The target is the biotin carboxyl carrier protein of acetyl-CoA carboxylase from Streptosporangiales.

Target sequence: MHDPATDWRERLRALREEIGGLVADLPGPVAALTVRVGDCSLEIAWGPPSAASERAAPPRDAPSETERDGDLRVCTAPLVGTFYVAPGPGEPPFVRVGDRVEKGQAVGVVEAMKLMNRVVAECSGEVVEVRAADGTPVEFGQELVFLRPDGGPEAGGA

Starting nanobody binder, numbered sequentially along its chain: QVQLVETGGGLVQAGGSLRLSCVASGGSLEDHIVGWFRQAPGKERDFVAGIRSGTGITYYQDSVKGRFTISRDNAKNTVYLQMNSLKPEDTAVYYCKAVPTRLRGRDRLPDVWGRGTLVTVSS

All structures and changes in binding described here are computed predictions, not measurements.

Problem. Binder Y59, in CDR2, rests against target P78 and N117 and hydrogen-bonds to the R118 backbone. Is Y59E expected to increase affinity?

Solution. No; a decrease is expected. The variant cannot be placed reliably on the target. Glutamate probably replaces neither the ring's packing nor the hydroxyl's donated hydrogen bond.

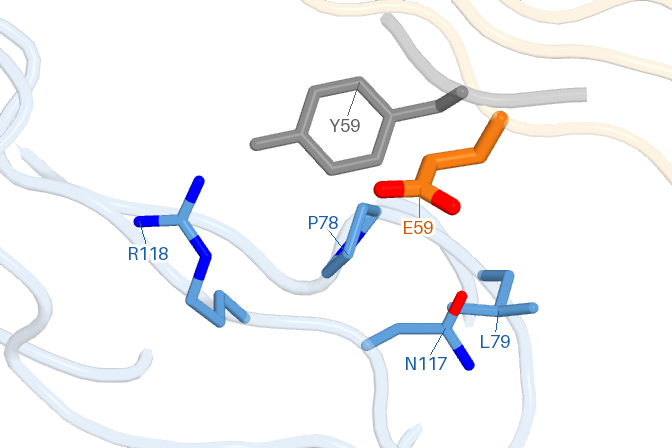
Y59E beside target P78, N117 and R118, with the old side chain gray, the new one orange and target residues blue. In every panel, a dashed line is a polar contact in that particular model; the description keeps to bonds found in a majority of the models.

Problem. Binder R52, in CDR2, forms a salt bridge with target E122. Is it true, as a colleague thinks, that R52Q weakens predicted binding?

Solution. No, predicted binding is much stronger. Q52 only grazes target T76, V120 and E122, but the binder shifts: its S53 and G54 backbone hydrogen-bond to E122, its T101 leaves that residue, and its R108 meets target E143. The shorter side chain may let the loop settle better. This candidate becomes the parent sequence.

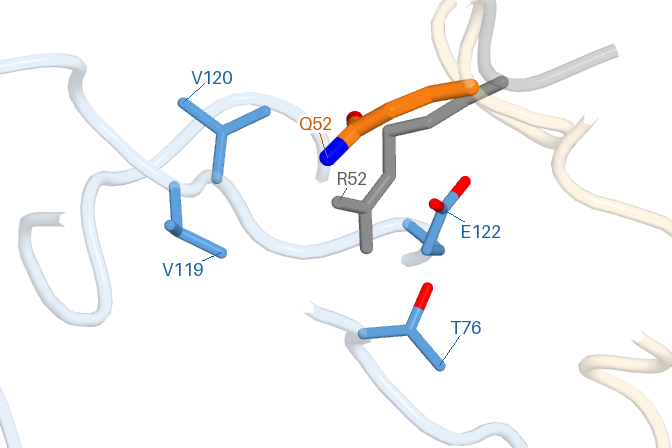
R52Q near target T76, V120 and E122, with the old binder laid onto the new pose.

Problem. Binder Y59 still touches target P78 and N117 and bonds to the R118 backbone. Gain, loss or no change from Y59I?

Solution. A large predicted loss. I59 contacts target P78, L79 and N117 but cannot make the hydrogen bond, and binder I33 loses P78. Hydrophobic contact alone seems insufficient here.

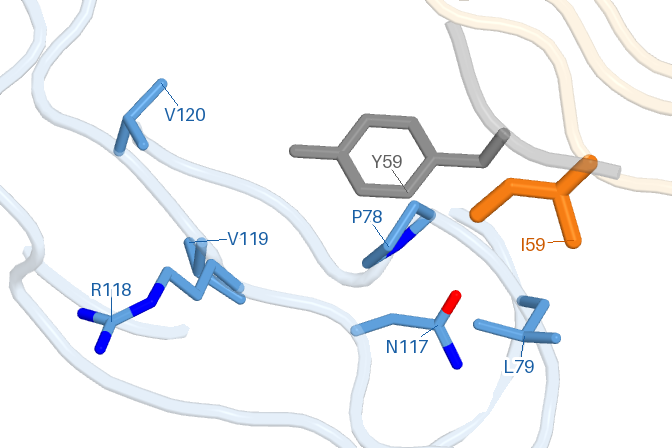
Y59I with target P78, L79, N117 and R118.

Problem. Binder K97, in CDR3, lies against target F140 and hydrogen-bonds to its backbone. Is K97W expected to increase affinity?

Solution. No; a large decrease is expected, and no dependable binding arrangement emerges. Rigid tryptophan probably cannot imitate a slender chain that both lines the ring and reaches the backbone.

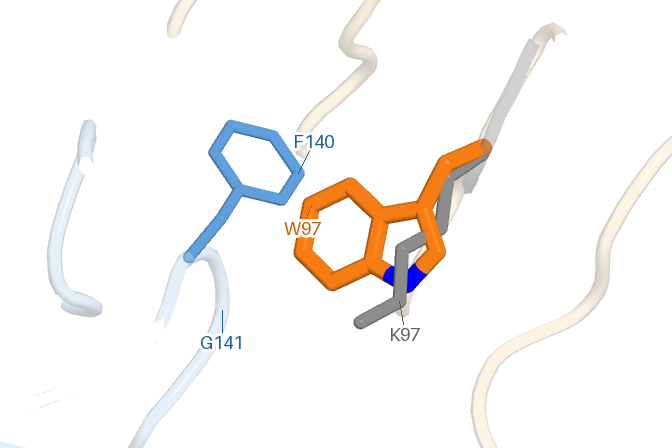
K97W near target F140 and G141, with the variant laid onto the earlier pose.

Problem. A colleague expects Y59R to bind more poorly than the parent sequence, whose tyrosine engages target P78, N117 and R118. Does the prediction agree?

Solution. Yes, modelled binding weakens. R59 keeps target P78 and the R118 backbone bond but loses N117, and binder I33 loses P78. New links from binder R102 and G105 to target D71 and D69 do not compensate. The site appears to favor a ring and a donor together.

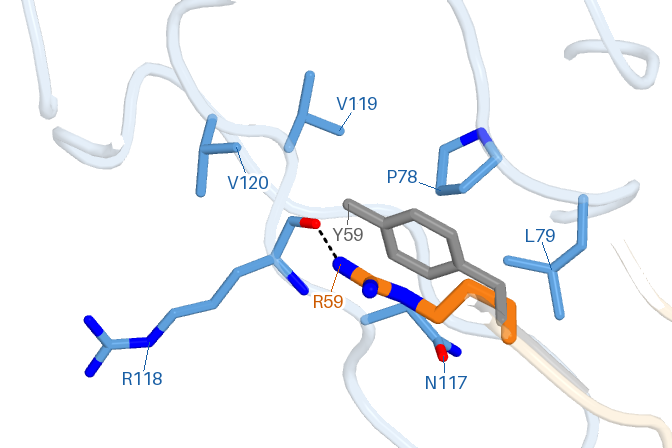
Y59R with target P78, N117 and R118.

Problem. Binder V99, in CDR3, sits against target F140 and G141. Gain, loss or no change from V99F?

Solution. A large predicted loss, with the binder's placement left uncertain. Valine probably fills the available space already, so a phenyl ring would crowd it.

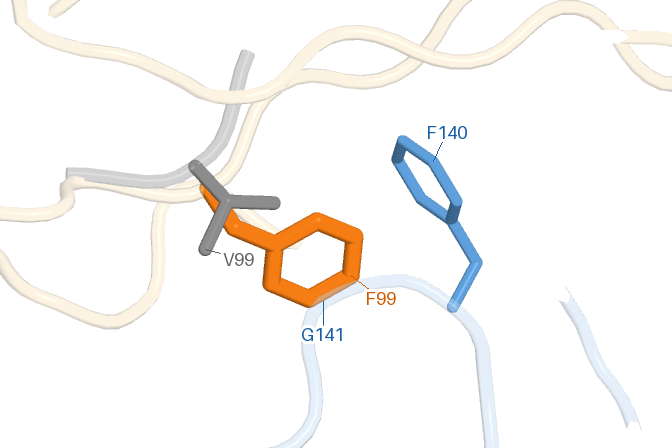
V99F with target F140 and G141.

Problem. Binder T101, in CDR3, makes a backbone-to-backbone hydrogen bond with target V74. Is T101M expected to increase affinity?

Solution. No; a decrease is expected. M101 keeps that bond and reaches target E122, to which binder Q52 now hydrogen-bonds, but binder G105 loses its backbone bond to target G70. The longer side chain may disturb the loop farther along.

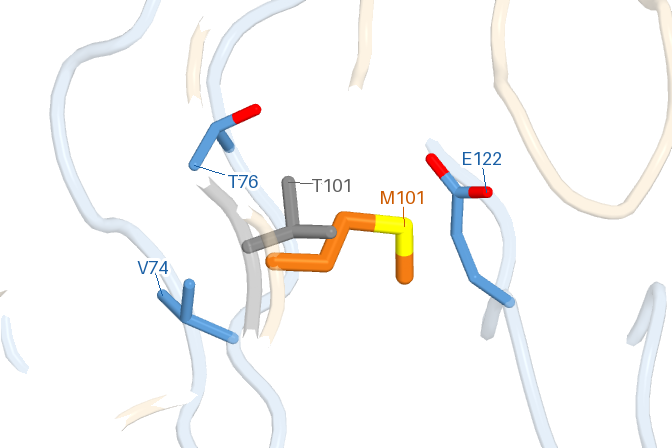
T101M with target V74, T76 and E122.

Problem. Binder G35, in CDR1, only brushes target F140. Is a colleague justified in expecting weaker binding from G35N?

Solution. Yes, predicted binding is far weaker. The modelled complex is too uncertain to supply contacts, but glycine may be leaving room that F140 needs.

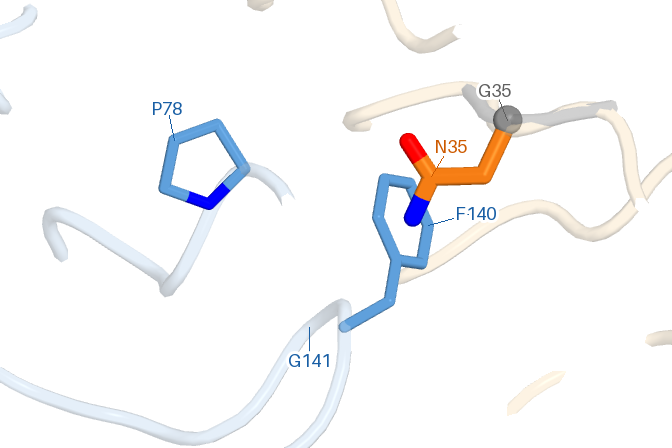
G35N near target P78, F140 and G141, with the variant laid onto the earlier pose.

Problem. Consider the same glycine, lightly touching target F140. Gain, loss or no change from G35Y?

Solution. A large predicted loss. Y35 contacts target F140 and hydrogen-bonds to the A77 and G141 backbones, but the binder shifts. Its I33 loses target P78 and F140, and its Y59 loses target N117. Added bulk here apparently displaces more useful contacts than it creates.

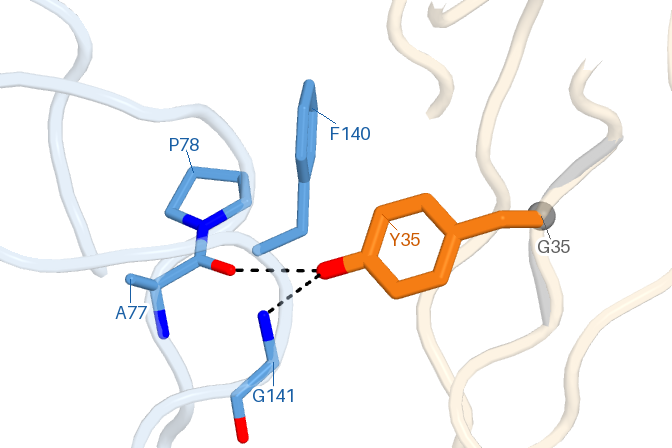
G35Y near target A77, F140 and G141, with the old binder laid onto the new pose.

Problem. Binder L103, in CDR3, pairs its backbone with target L72 and touches V74 and F146. Is L103V expected to increase affinity?

Solution. Yes, an increase is expected. V103 keeps the backbone bond and nestles against target L72 and V74. Binder R106 gains a hydrogen bond to the target V128 backbone, while binder R108 leaves target E143. Branched valine may suit the extended backbone needed beside a target strand. The substitution joins the parent sequence.

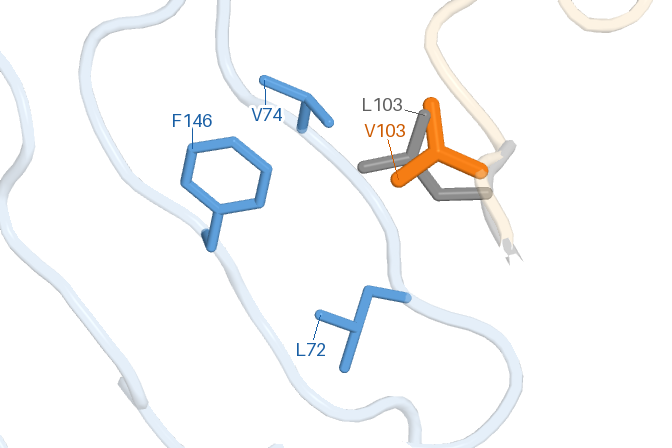
L103V with target L72, V74 and F146.

Problem. Binder T101 retains its backbone bond to target V74. Does T101K lower predicted affinity, as a colleague suspects?

Solution. Yes, computed affinity falls sharply, and no trustworthy pose results. Like methionine, lysine may be too long, and its charge near target R73 could add a penalty.

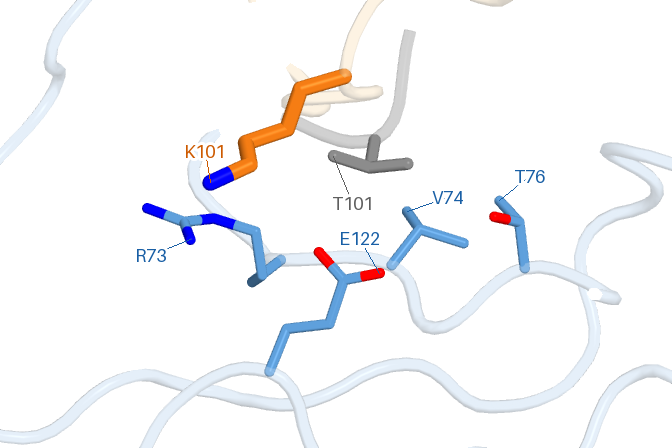
T101K with target R73, V74, T76 and E122.

Problem. Binder R106, in CDR3, forms salt bridges with target D69 and E129, hydrogen-bonds to V128 and R131, and touches F146, though it lies near positive R148. Gain, loss or no change from R106G?

Solution. A predicted loss. G106 holds no lasting contact, and binder V103 stops packing against target L72. Gains at binder T55, I57 and V99 apparently cannot replace arginine's network.

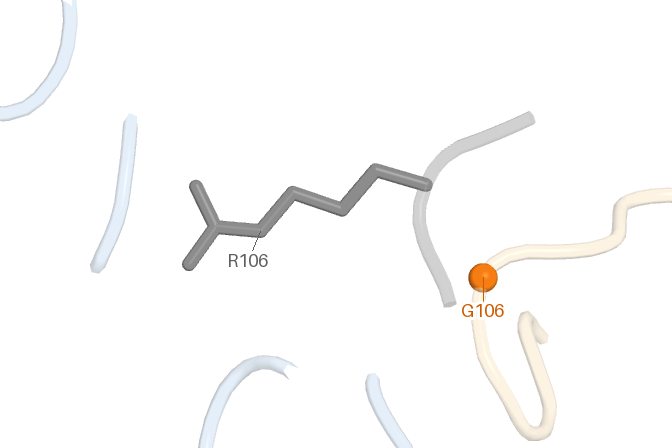
R106G, with the old binder laid onto the new pose and no target residue near enough to draw.

Problem. Binder Q52 now leans on target E122. Is Q52Y expected to increase affinity?

Solution. No; a decrease is expected. Y52 hydrogen-bonds to the target T76 backbone and touches P78, V120 and E122, so the contacts do not explain the result. Taken with arginine, it suggests that large side chains suit this position less well.

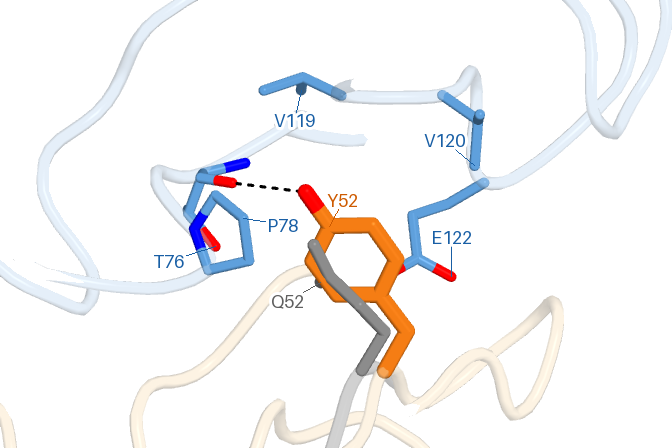
Q52Y with target T76, P78, V120 and E122.

Problem. Binder R102, in CDR3, lies close to target R73, which is also positive. A colleague expects R102L to bind more poorly. Does the prediction agree?

Solution. No, predicted binding is stronger. L102 rests on target R73, which gains a salt bridge with binder D31. Binder I33 and T55 reach target T76 and K103, although binder V103 loses its packing against target L72 and V74. Relief of charge repulsion is the likely benefit. The parent sequence takes on R102L.

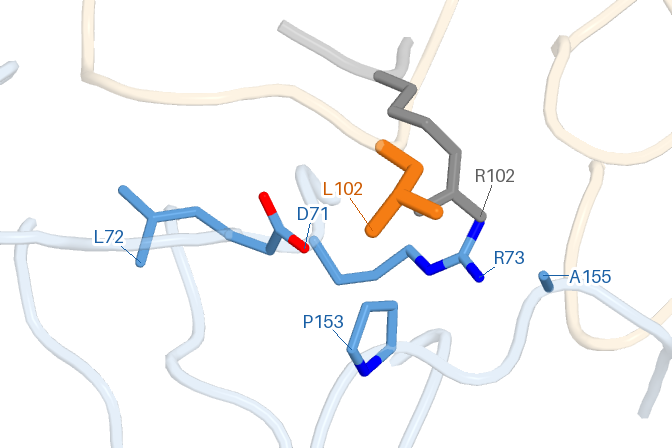
R102L with target D71, L72 and R73.

Problem. Binder L109, in CDR3, touches target V74 and E143, and its backbone hydrogen-bonds to E143. Gain, loss or no change from L109A?

Solution. A predicted loss. A109 makes no persistent contact, and binder I33, T55 and R106 each lose some packing. Binder R108 bridges to target E143 and binder V99 meets target F140, but leucine's bulk seems to seat the loop better.

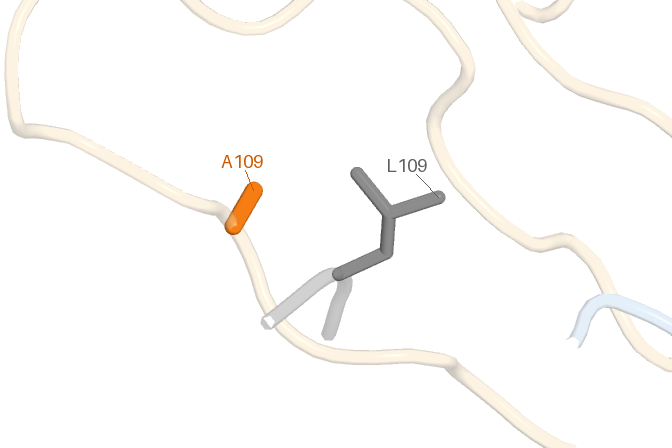
L109A, with the old binder laid onto the new pose and no target residue near enough to draw.

Problem. Binder D107, in CDR3, makes only glancing contact with target E143. Is D107S expected to increase affinity?

Solution. No; a decrease is expected. S107 has no stable target partner. Binder V99, R104 and R108 gain contacts, but binder I33 loses target T76 and binder T55 loses target E122. Aspartate may act indirectly, by shaping the loop.

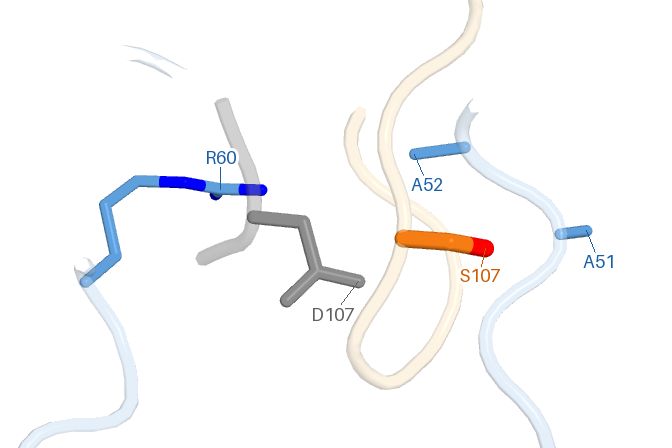
D107S with target A51, A52 and R60, the old binder laid onto the new pose.

The best candidate overall carries R52Q, R102L and L103V. It is predicted to bind far better than the starting design, with a confidently modelled interface.

Final sequence: QVQLVETGGGLVQAGGSLRLSCVASGGSLEDHIVGWFRQAPGKERDFVAGIQSGTGITYYQDSVKGRFTISRDNAKNTVYLQMNSLKPEDTAVYYCKAVPTLVRGRDRLPDVWGRGTLVTVSS

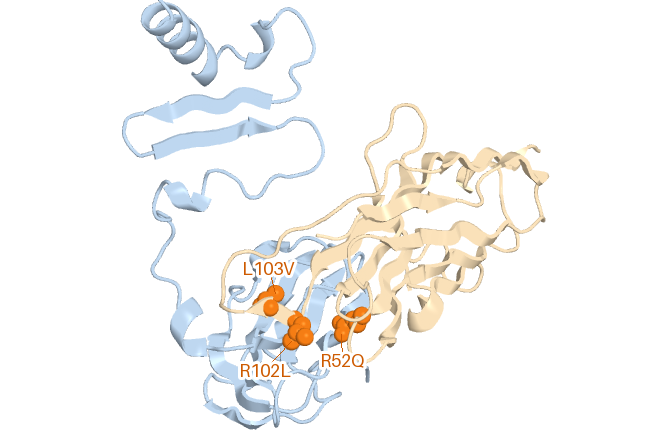
The final complex, target pale blue and binder pale orange, with the side chains changed by R52Q, R102L and L103V as orange spheres.

The predictions favor a binder that surrounds target F140 and G141 with I33, F37, F47, K97 and a compact V99, while keeping glycine at 35. In CDR2, they favor tyrosine at 59, for packing plus a bond to the target backbone, and a medium-sized neutral glutamine at 52 beside target E122.

In CDR3, they favor small branched residues at 101 and 103, whose backbones pair with target V74 and L72, and an uncharged leucine at 102 against target R73. Binder R106 serves acidic target D69 and E129, binder L109 covers target V74 and E143, and binder D107 is worth keeping despite little direct contact. They disfavor extra bulk around target F140, positive charge beside target R73, and trimming binder positions 106 or 109.